Residue swaps in a minibinder against a Burkholderiales PAS domain

Target, PAS from Burkholderiales: MDNTARKLAEQSLREQQARFRAVFELTSEGMALLDGDLRCESVNAALAALTGCDADALLGSGFAERFADIGARLRKMTRARPRARFDAELPRADGSGLAVTVRATLERSEDGASYYALAMCAG

Starting binder: SRHERRRARYIRIANGQLEIIEGLQEIASPALRGIMRQLWRNYNRLSELLEEGDPAHAEEILFIIMKIFALLFRLMKQIEEELSQ

All structures and outcomes are computed predictions, with nothing measured in the laboratory.

1. The first candidate puts glutamine in place of Phe63, tyrosine in place of Lys77 and tryptophan in place of Leu83, all in binder helix 3. Phe63 lies against target Arg83, Arg103 and Thr105, Leu83 meets Ala9, and Lys77 has no stable partner. According to the model, these swaps greatly decrease binding, so the starting design remains the incumbent. Trp83 reaches more target surface, but Gln63 only hydrogen-bonds to Thr105, and binder Glu60 loses its salt bridge to target Arg83. Lost aromatic packing may contribute.

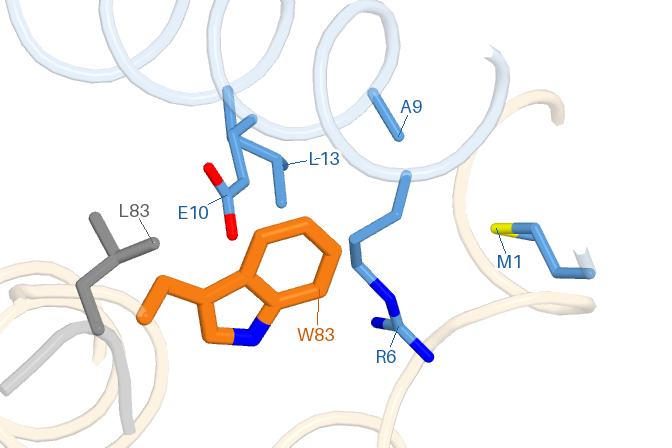
Tryptophan in place of Leu83 near target Arg6, Ala9 and Glu10, with the old side chain gray, the new one orange and the target blue. Dashes in these pictures mark polar contacts in a single prediction; the text follows the consensus of the predictions, so the two can differ.

2. Helix 3 takes glutamate in place of Met66 and serine in place of Ala70. Met66 rests on target strand residues including Met31, Ala117 and Leu118, and Ala70 touches Leu33 and Tyr115. Predicted binding deteriorates sharply versus the incumbent, which stays. No reliable pose emerges, plausibly because burying a carboxylate in a nonpolar patch is costly.

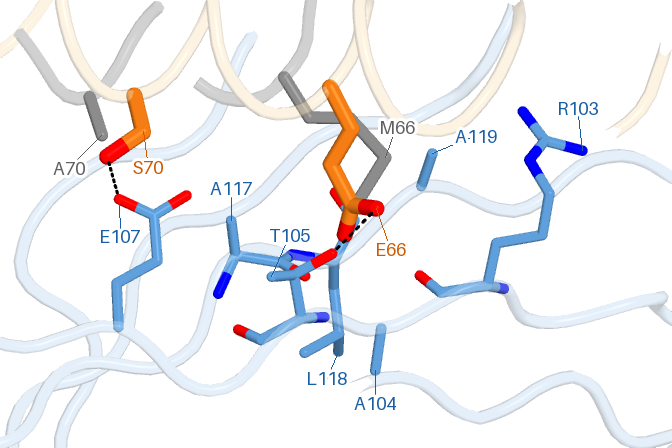
Glutamate in place of Met66 and serine in place of Ala70, with target Arg103, Ala117 and Leu118.

3. This candidate has phenylalanine in place of Ile20, in helix 1, and isoleucine in place of Phe63. Ile20 grazes target Glu15, Gln16 and Arg19, while Phe63 covers Arg83, Arg103 and Thr105. Modelled binding after these swaps is reduced, and both are dropped. Phe20 meets target Ser12 and Gln16, but Ile63 misses Arg103, and binder Glu60 and Lys67 lose their salt bridges. These losses probably outweigh the gain.

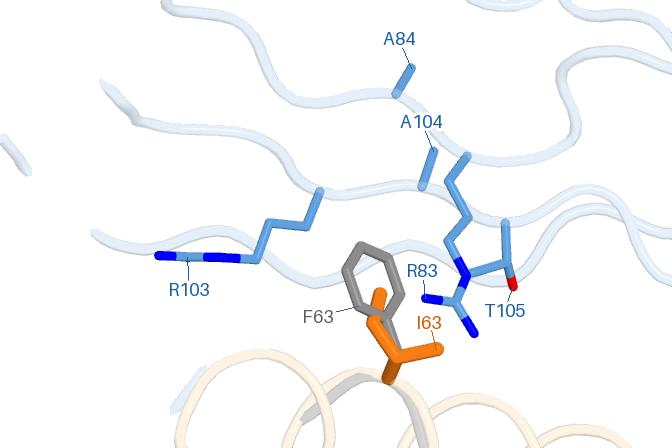
Isoleucine in place of Phe63, with target Arg83, Arg103 and Thr105.

4. Histidine goes in place of Phe63, against target Arg83, Arg103 and Thr105, and arginine in place of Lys67, which pairs with target Glu107. The variant shows poorer predicted binding and is set aside. His63 hydrogen-bonds to Thr105 but leaves Arg103. Arg67 gives up the salt bridge and sits near target Arg83, where like charges may repel.

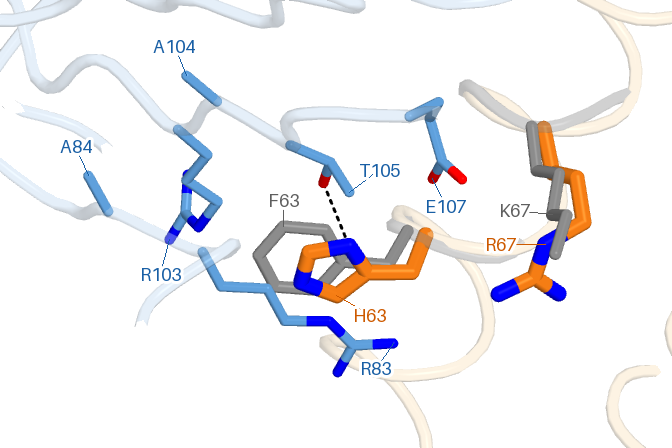
Histidine in place of Phe63 and arginine in place of Lys67, with target Arg83, Thr105 and Glu107.

5. Helix 3 receives leucine in place of both Phe63, on the same target patch, and Ile79, which touches target Leu13. The pair appears detrimental to predicted binding and is not kept. Leu79 adds target Glu10, but Leu63 lacks the Arg103 contact, and binder Glu60 again loses its salt bridge. Hydrophobicity alone seems not to replace the broad phenyl ring.

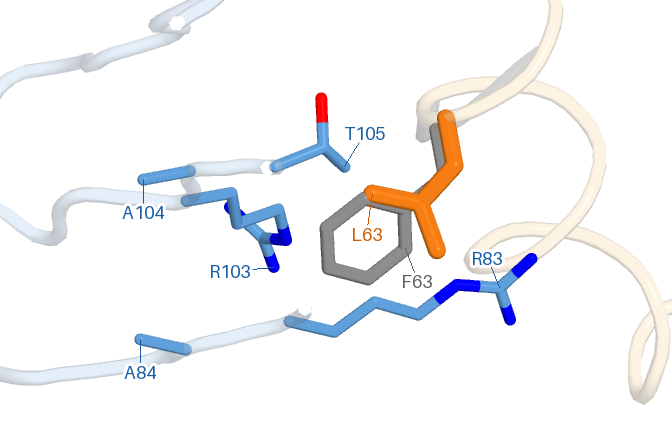
Leucine in place of Phe63, with target Arg83, Arg103 and Thr105.

6. The swaps are glutamate in place of Arg37, in helix 2, arginine in place of Ala70 and glutamine in place of Leu71, both in helix 3. Of the old residues only Ala70 steadily touches the target, at Leu33 and Tyr115. According to the model, binding increases, and this candidate becomes the incumbent. Arg70 keeps both contacts and adds a salt bridge to target Glu41 and a hydrogen bond to Ser109. The pose shifts, with Gln71 brushing Tyr115 and Glu37 unengaged. Arginine's aliphatic stem and charged tip suit this mixed surface, making it the likeliest contributor, though it is not tested alone.

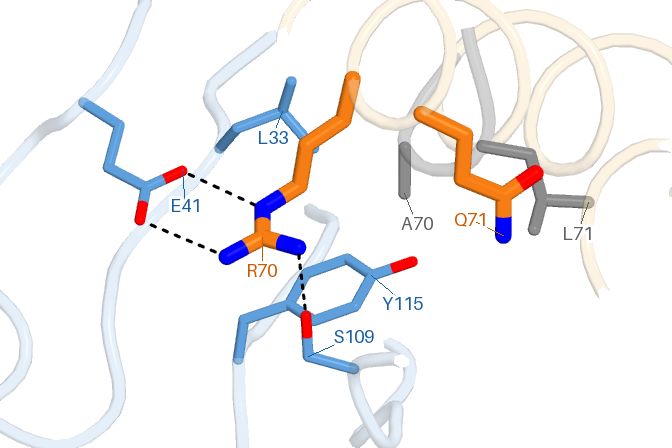
Arginine in place of Ala70 and glutamine in place of Leu71, with target Leu33, Glu41, Ser109 and Tyr115.

7. Helix 3 takes histidine in place of Leu62 and valine in place of Met66. Both old residues touch target Met31, and Met66 also reaches Phe24, Ala117 and Leu118. Computed binding falls far below that of the incumbent, which stays. The model cannot place the binder reliably. Valine may be too short for this patch and histidine too polar.

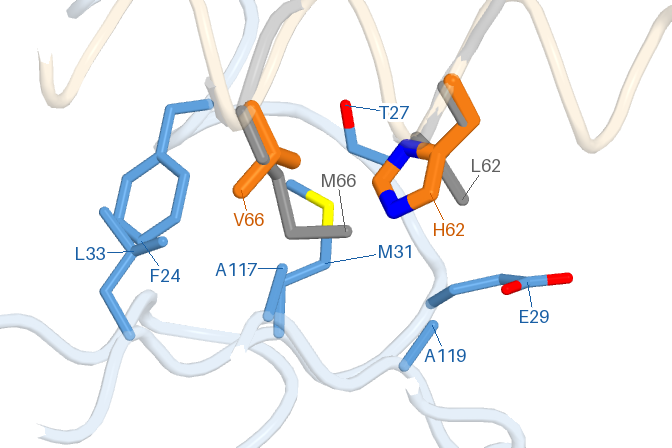
Valine in place of Met66 and histidine in place of Leu62, overlaid on the earlier pose, with target Phe24, Met31 and Ala117.

8. This candidate has valine in place of Arg9, in helix 1, with methionine in place of Ile68 and phenylalanine in place of Arg70, in helix 3. Arg9 lies near target Arg19, Ile68 touches Phe20, and Arg70 engages Leu33, Glu41, Ser109 and Tyr115. Expected binding after the swaps is reduced, and none is retained. In a shifted pose, Val9 has no partner and Met68 adds target Val23. Phe70 still covers Leu33 and Tyr115 but forms neither the salt bridge nor the hydrogen bond, a likely cost.

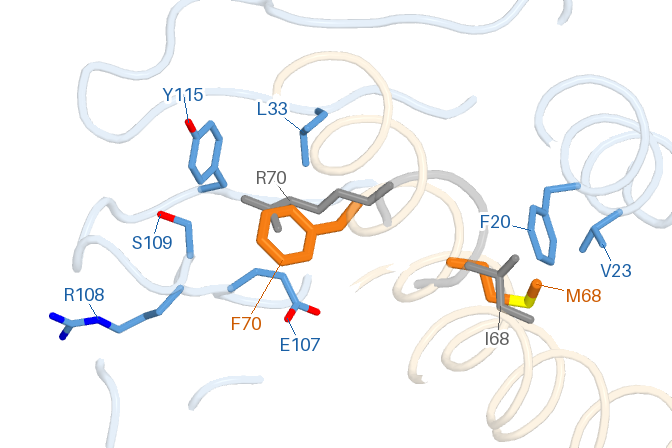
Phenylalanine in place of Arg70 and methionine in place of Ile68, with the old binder overlaid on the new pose beside target Phe20, Leu33 and Tyr115.

9. Helix 1 takes arginine in place of Tyr10, which touches target Val23, and glutamate in place of Gln25, which has no stable partner. The variant shows better predicted binding and becomes the incumbent. Neither new residue holds a target contact. Binder Glu19 gains a hydrogen bond to target Ser12, while binder Arg12 approaches the like-charged target Arg19. The contacts do not clearly explain the gain.

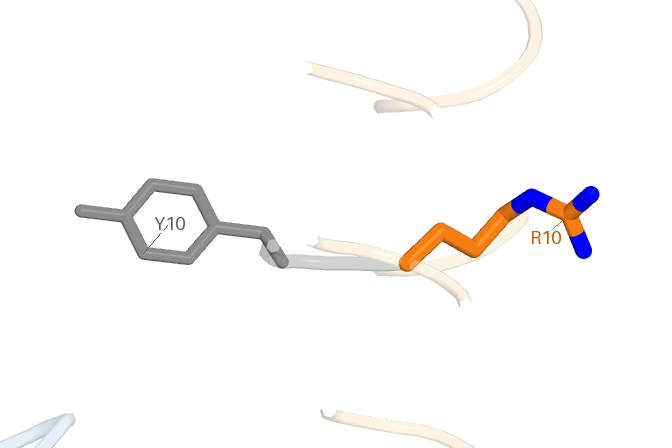
Arginine in place of Tyr10, with the old binder overlaid on the new pose and no target residue near enough to draw.

10. Glutamate goes in place of Arg2, lysine in place of Arg41 and glutamine in place of Glu80, one per helix and none in steady contact with the target. The swaps appear inconsequential for predicted binding, and the incumbent stands. The new side chains are equally unengaged, which probably explains the indifference.

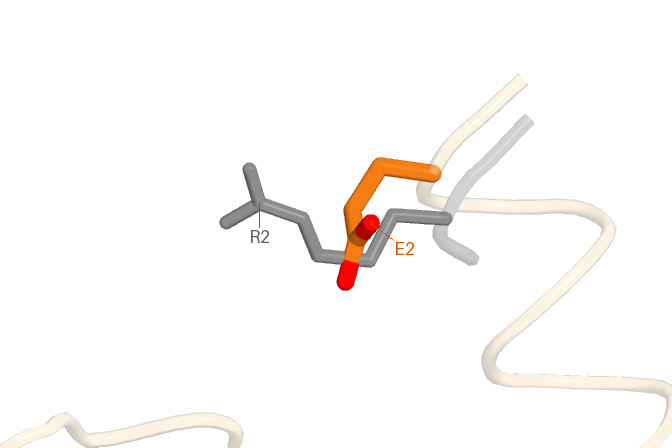
Glutamate in place of Arg2, with no target residue near enough to draw.

11. Helix 3 takes lysine in place of Arg70 and isoleucine in place of Arg74. Both arginines hydrogen-bond to target Ser109; Arg70 also engages Leu33, Glu41 and Tyr115, and Arg74 pairs with Glu110 and Asp111. According to the model, the swaps decrease binding, so both arginines stay. Lys70 keeps Glu41 and Tyr115 but loses Leu33 and Ser109, Ile74 only skims the target, and binder Lys67 loses its salt bridge. A thinner polar network along this acidic stretch is the likely cause.

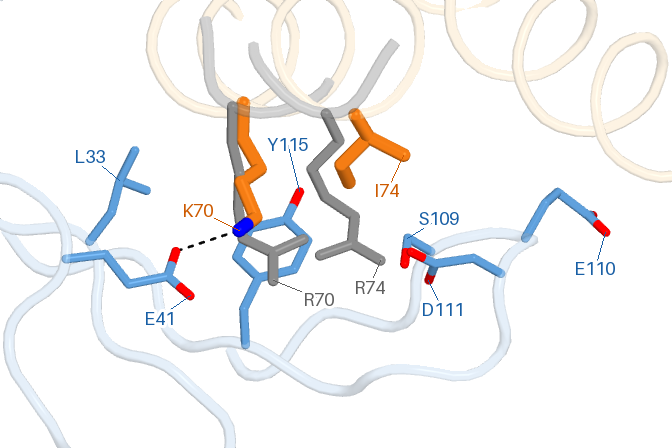
Lysine in place of Arg70 and isoleucine in place of Arg74, with target Glu41, Ser109, Glu110 and Asp111.

12. Valine goes in place of Met36, in helix 2, and glutamine in place of Glu80, in helix 3. Neither old residue has a lasting target contact. Predicted binding holds about steady versus the incumbent, which is kept. The new residues also lack partners. Binder Glu19 leaves target Ser12 and binder Arg12 is no longer close to target Arg19, so these interactions may be minor or may cancel.

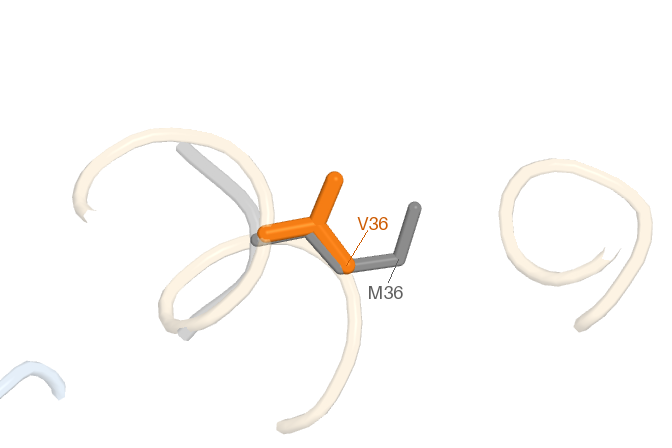
Valine in place of Met36, with no target residue near enough to draw.

13. Helix 3 takes asparagine in place of Ile68 and histidine in place of Phe69. Both old residues touch target Phe20, and Phe69 also nestles among Gln17, Arg21, Phe24 and Leu33. Modelled binding after the swaps is greatly reduced, and they are discarded. No dependable pose is found. Polar side chains probably match this aromatic, largely nonpolar surface poorly.

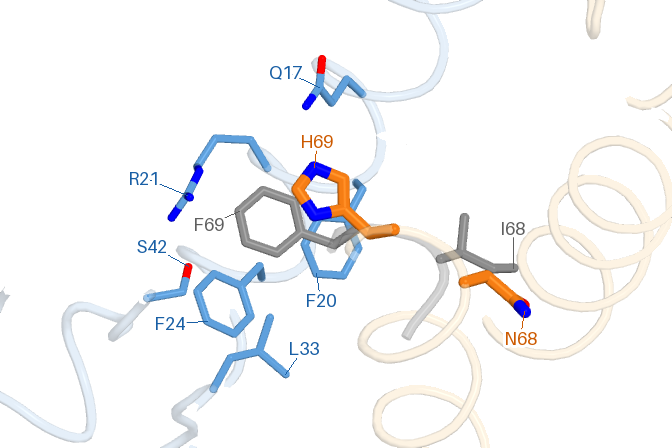
Histidine in place of Phe69 and asparagine in place of Ile68, with target Phe20, Phe24 and Leu33.

14. This candidate has methionine in place of Ile20, histidine in place of Tyr43 and tyrosine in place of Phe63, one per helix. Ile20 touches target Ser12 and Leu13, Tyr43 hydrogen-bonds to Gln16 and leans on Phe20, and Phe63 spans Arg103 to Thr105 and Ala117 to Ala119. The variant shows much poorer predicted binding and is dropped. Met20 loses Leu13, and His43 merely grazes Phe20. Tyr63 hydrogen-bonds to the backbone of target Ala104 but leaves Leu118 and Ala119. Any of these losses could contribute.

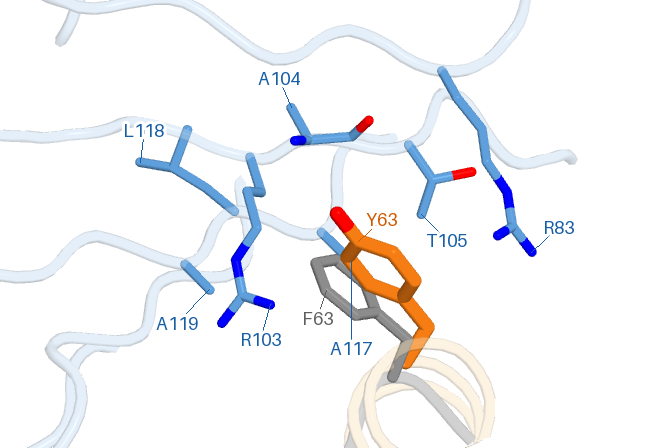
Tyrosine in place of Phe63, with target Arg103, Ala104, Thr105 and Ala117.

15. Helix 3 takes arginine in place of Leu75, which rests on target Leu13, and valine in place of Leu83, which brushes Arg6 and Glu10. The pair appears strongly detrimental to predicted binding and is not kept. The pose shifts, with Val83 meeting target Glu10 and Leu13 and Arg75 finding no stable partner. Breaking the leucine-to-leucine contact with a charged residue may be responsible.

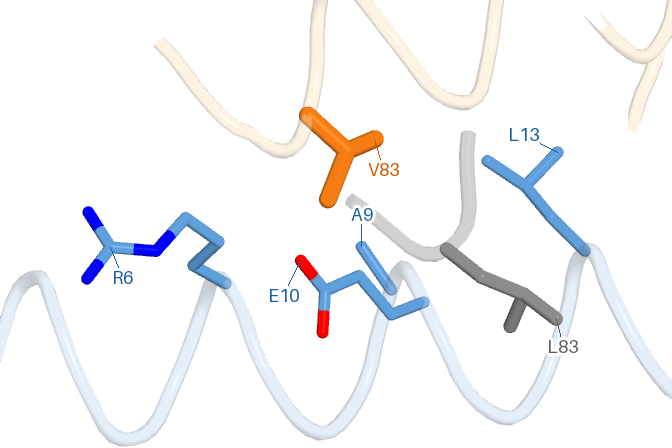
Valine in place of Leu83, with the old binder overlaid on the new pose beside target Arg6, Glu10 and Leu13.

16. Lysine goes in place of Arg9, now without a steady partner, and proline in place of Arg74, which engages target Ser109, Glu110 and Asp111. According to the model, the swaps greatly decrease binding, and the incumbent stands. Neither new residue holds a target contact. Proline removes the salt bridges and, lacking a backbone amide hydrogen, probably also distorts helix 3.

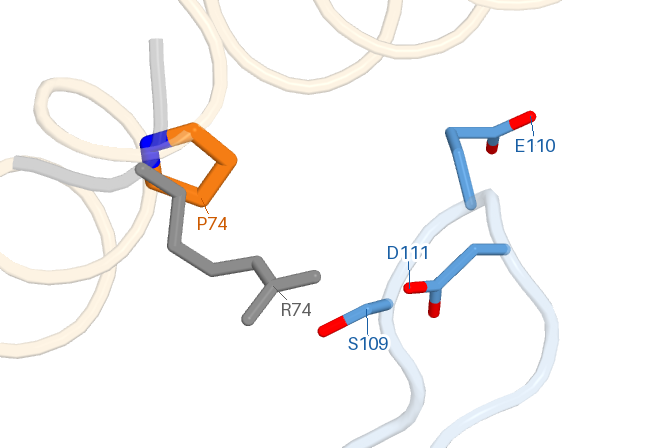
Proline in place of Arg74, with target Ser109, Glu110 and Asp111.

The best design overall is candidate 9, which carries Arg10, Glu25, Glu37, Arg70 and Gln71. It has a confidently modelled interface and is predicted to bind better than the start.

Final binder: SRHERRRARRIRIANGQLEIIEGLEEIASPALRGIMEQLWRNYNRLSELLEEGDPAHAEEILFIIMKIFRQLFRLMKQIEEELSQ

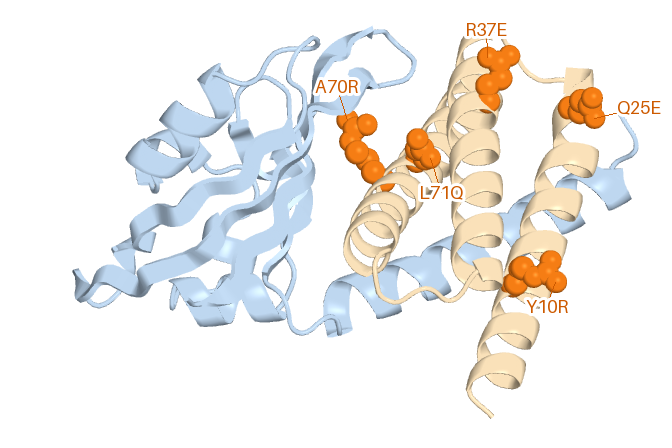
The final complex, with the target pale blue, the binder pale orange and side chains that differ from the start as orange spheres.

The predictions favor an interface carried by binder helix 3, although swaps came in groups and each position's preference is inferred. Its core is nonpolar: Leu62, Phe63 and the long Met66 cover the target's strands, Ile68 and Phe69 meet target Phe20, and Leu75 rests on target Leu13. Binder Ile20 and Tyr43 support this core from the other helices. Beside it, arginine is favored at positions 70 and 74, reaching target Glu41, Ser109, Glu110 and Asp111, with lysine at 67 paired to target Glu107.

The predictions disfavor polar, charged or shortened side chains in the core, every tested replacement of Phe63, loss of Arg70 or Arg74, and proline within helix 3. Binder positions 2, 36, 41 and 80, which lack steady target contacts, tolerate the swaps tried.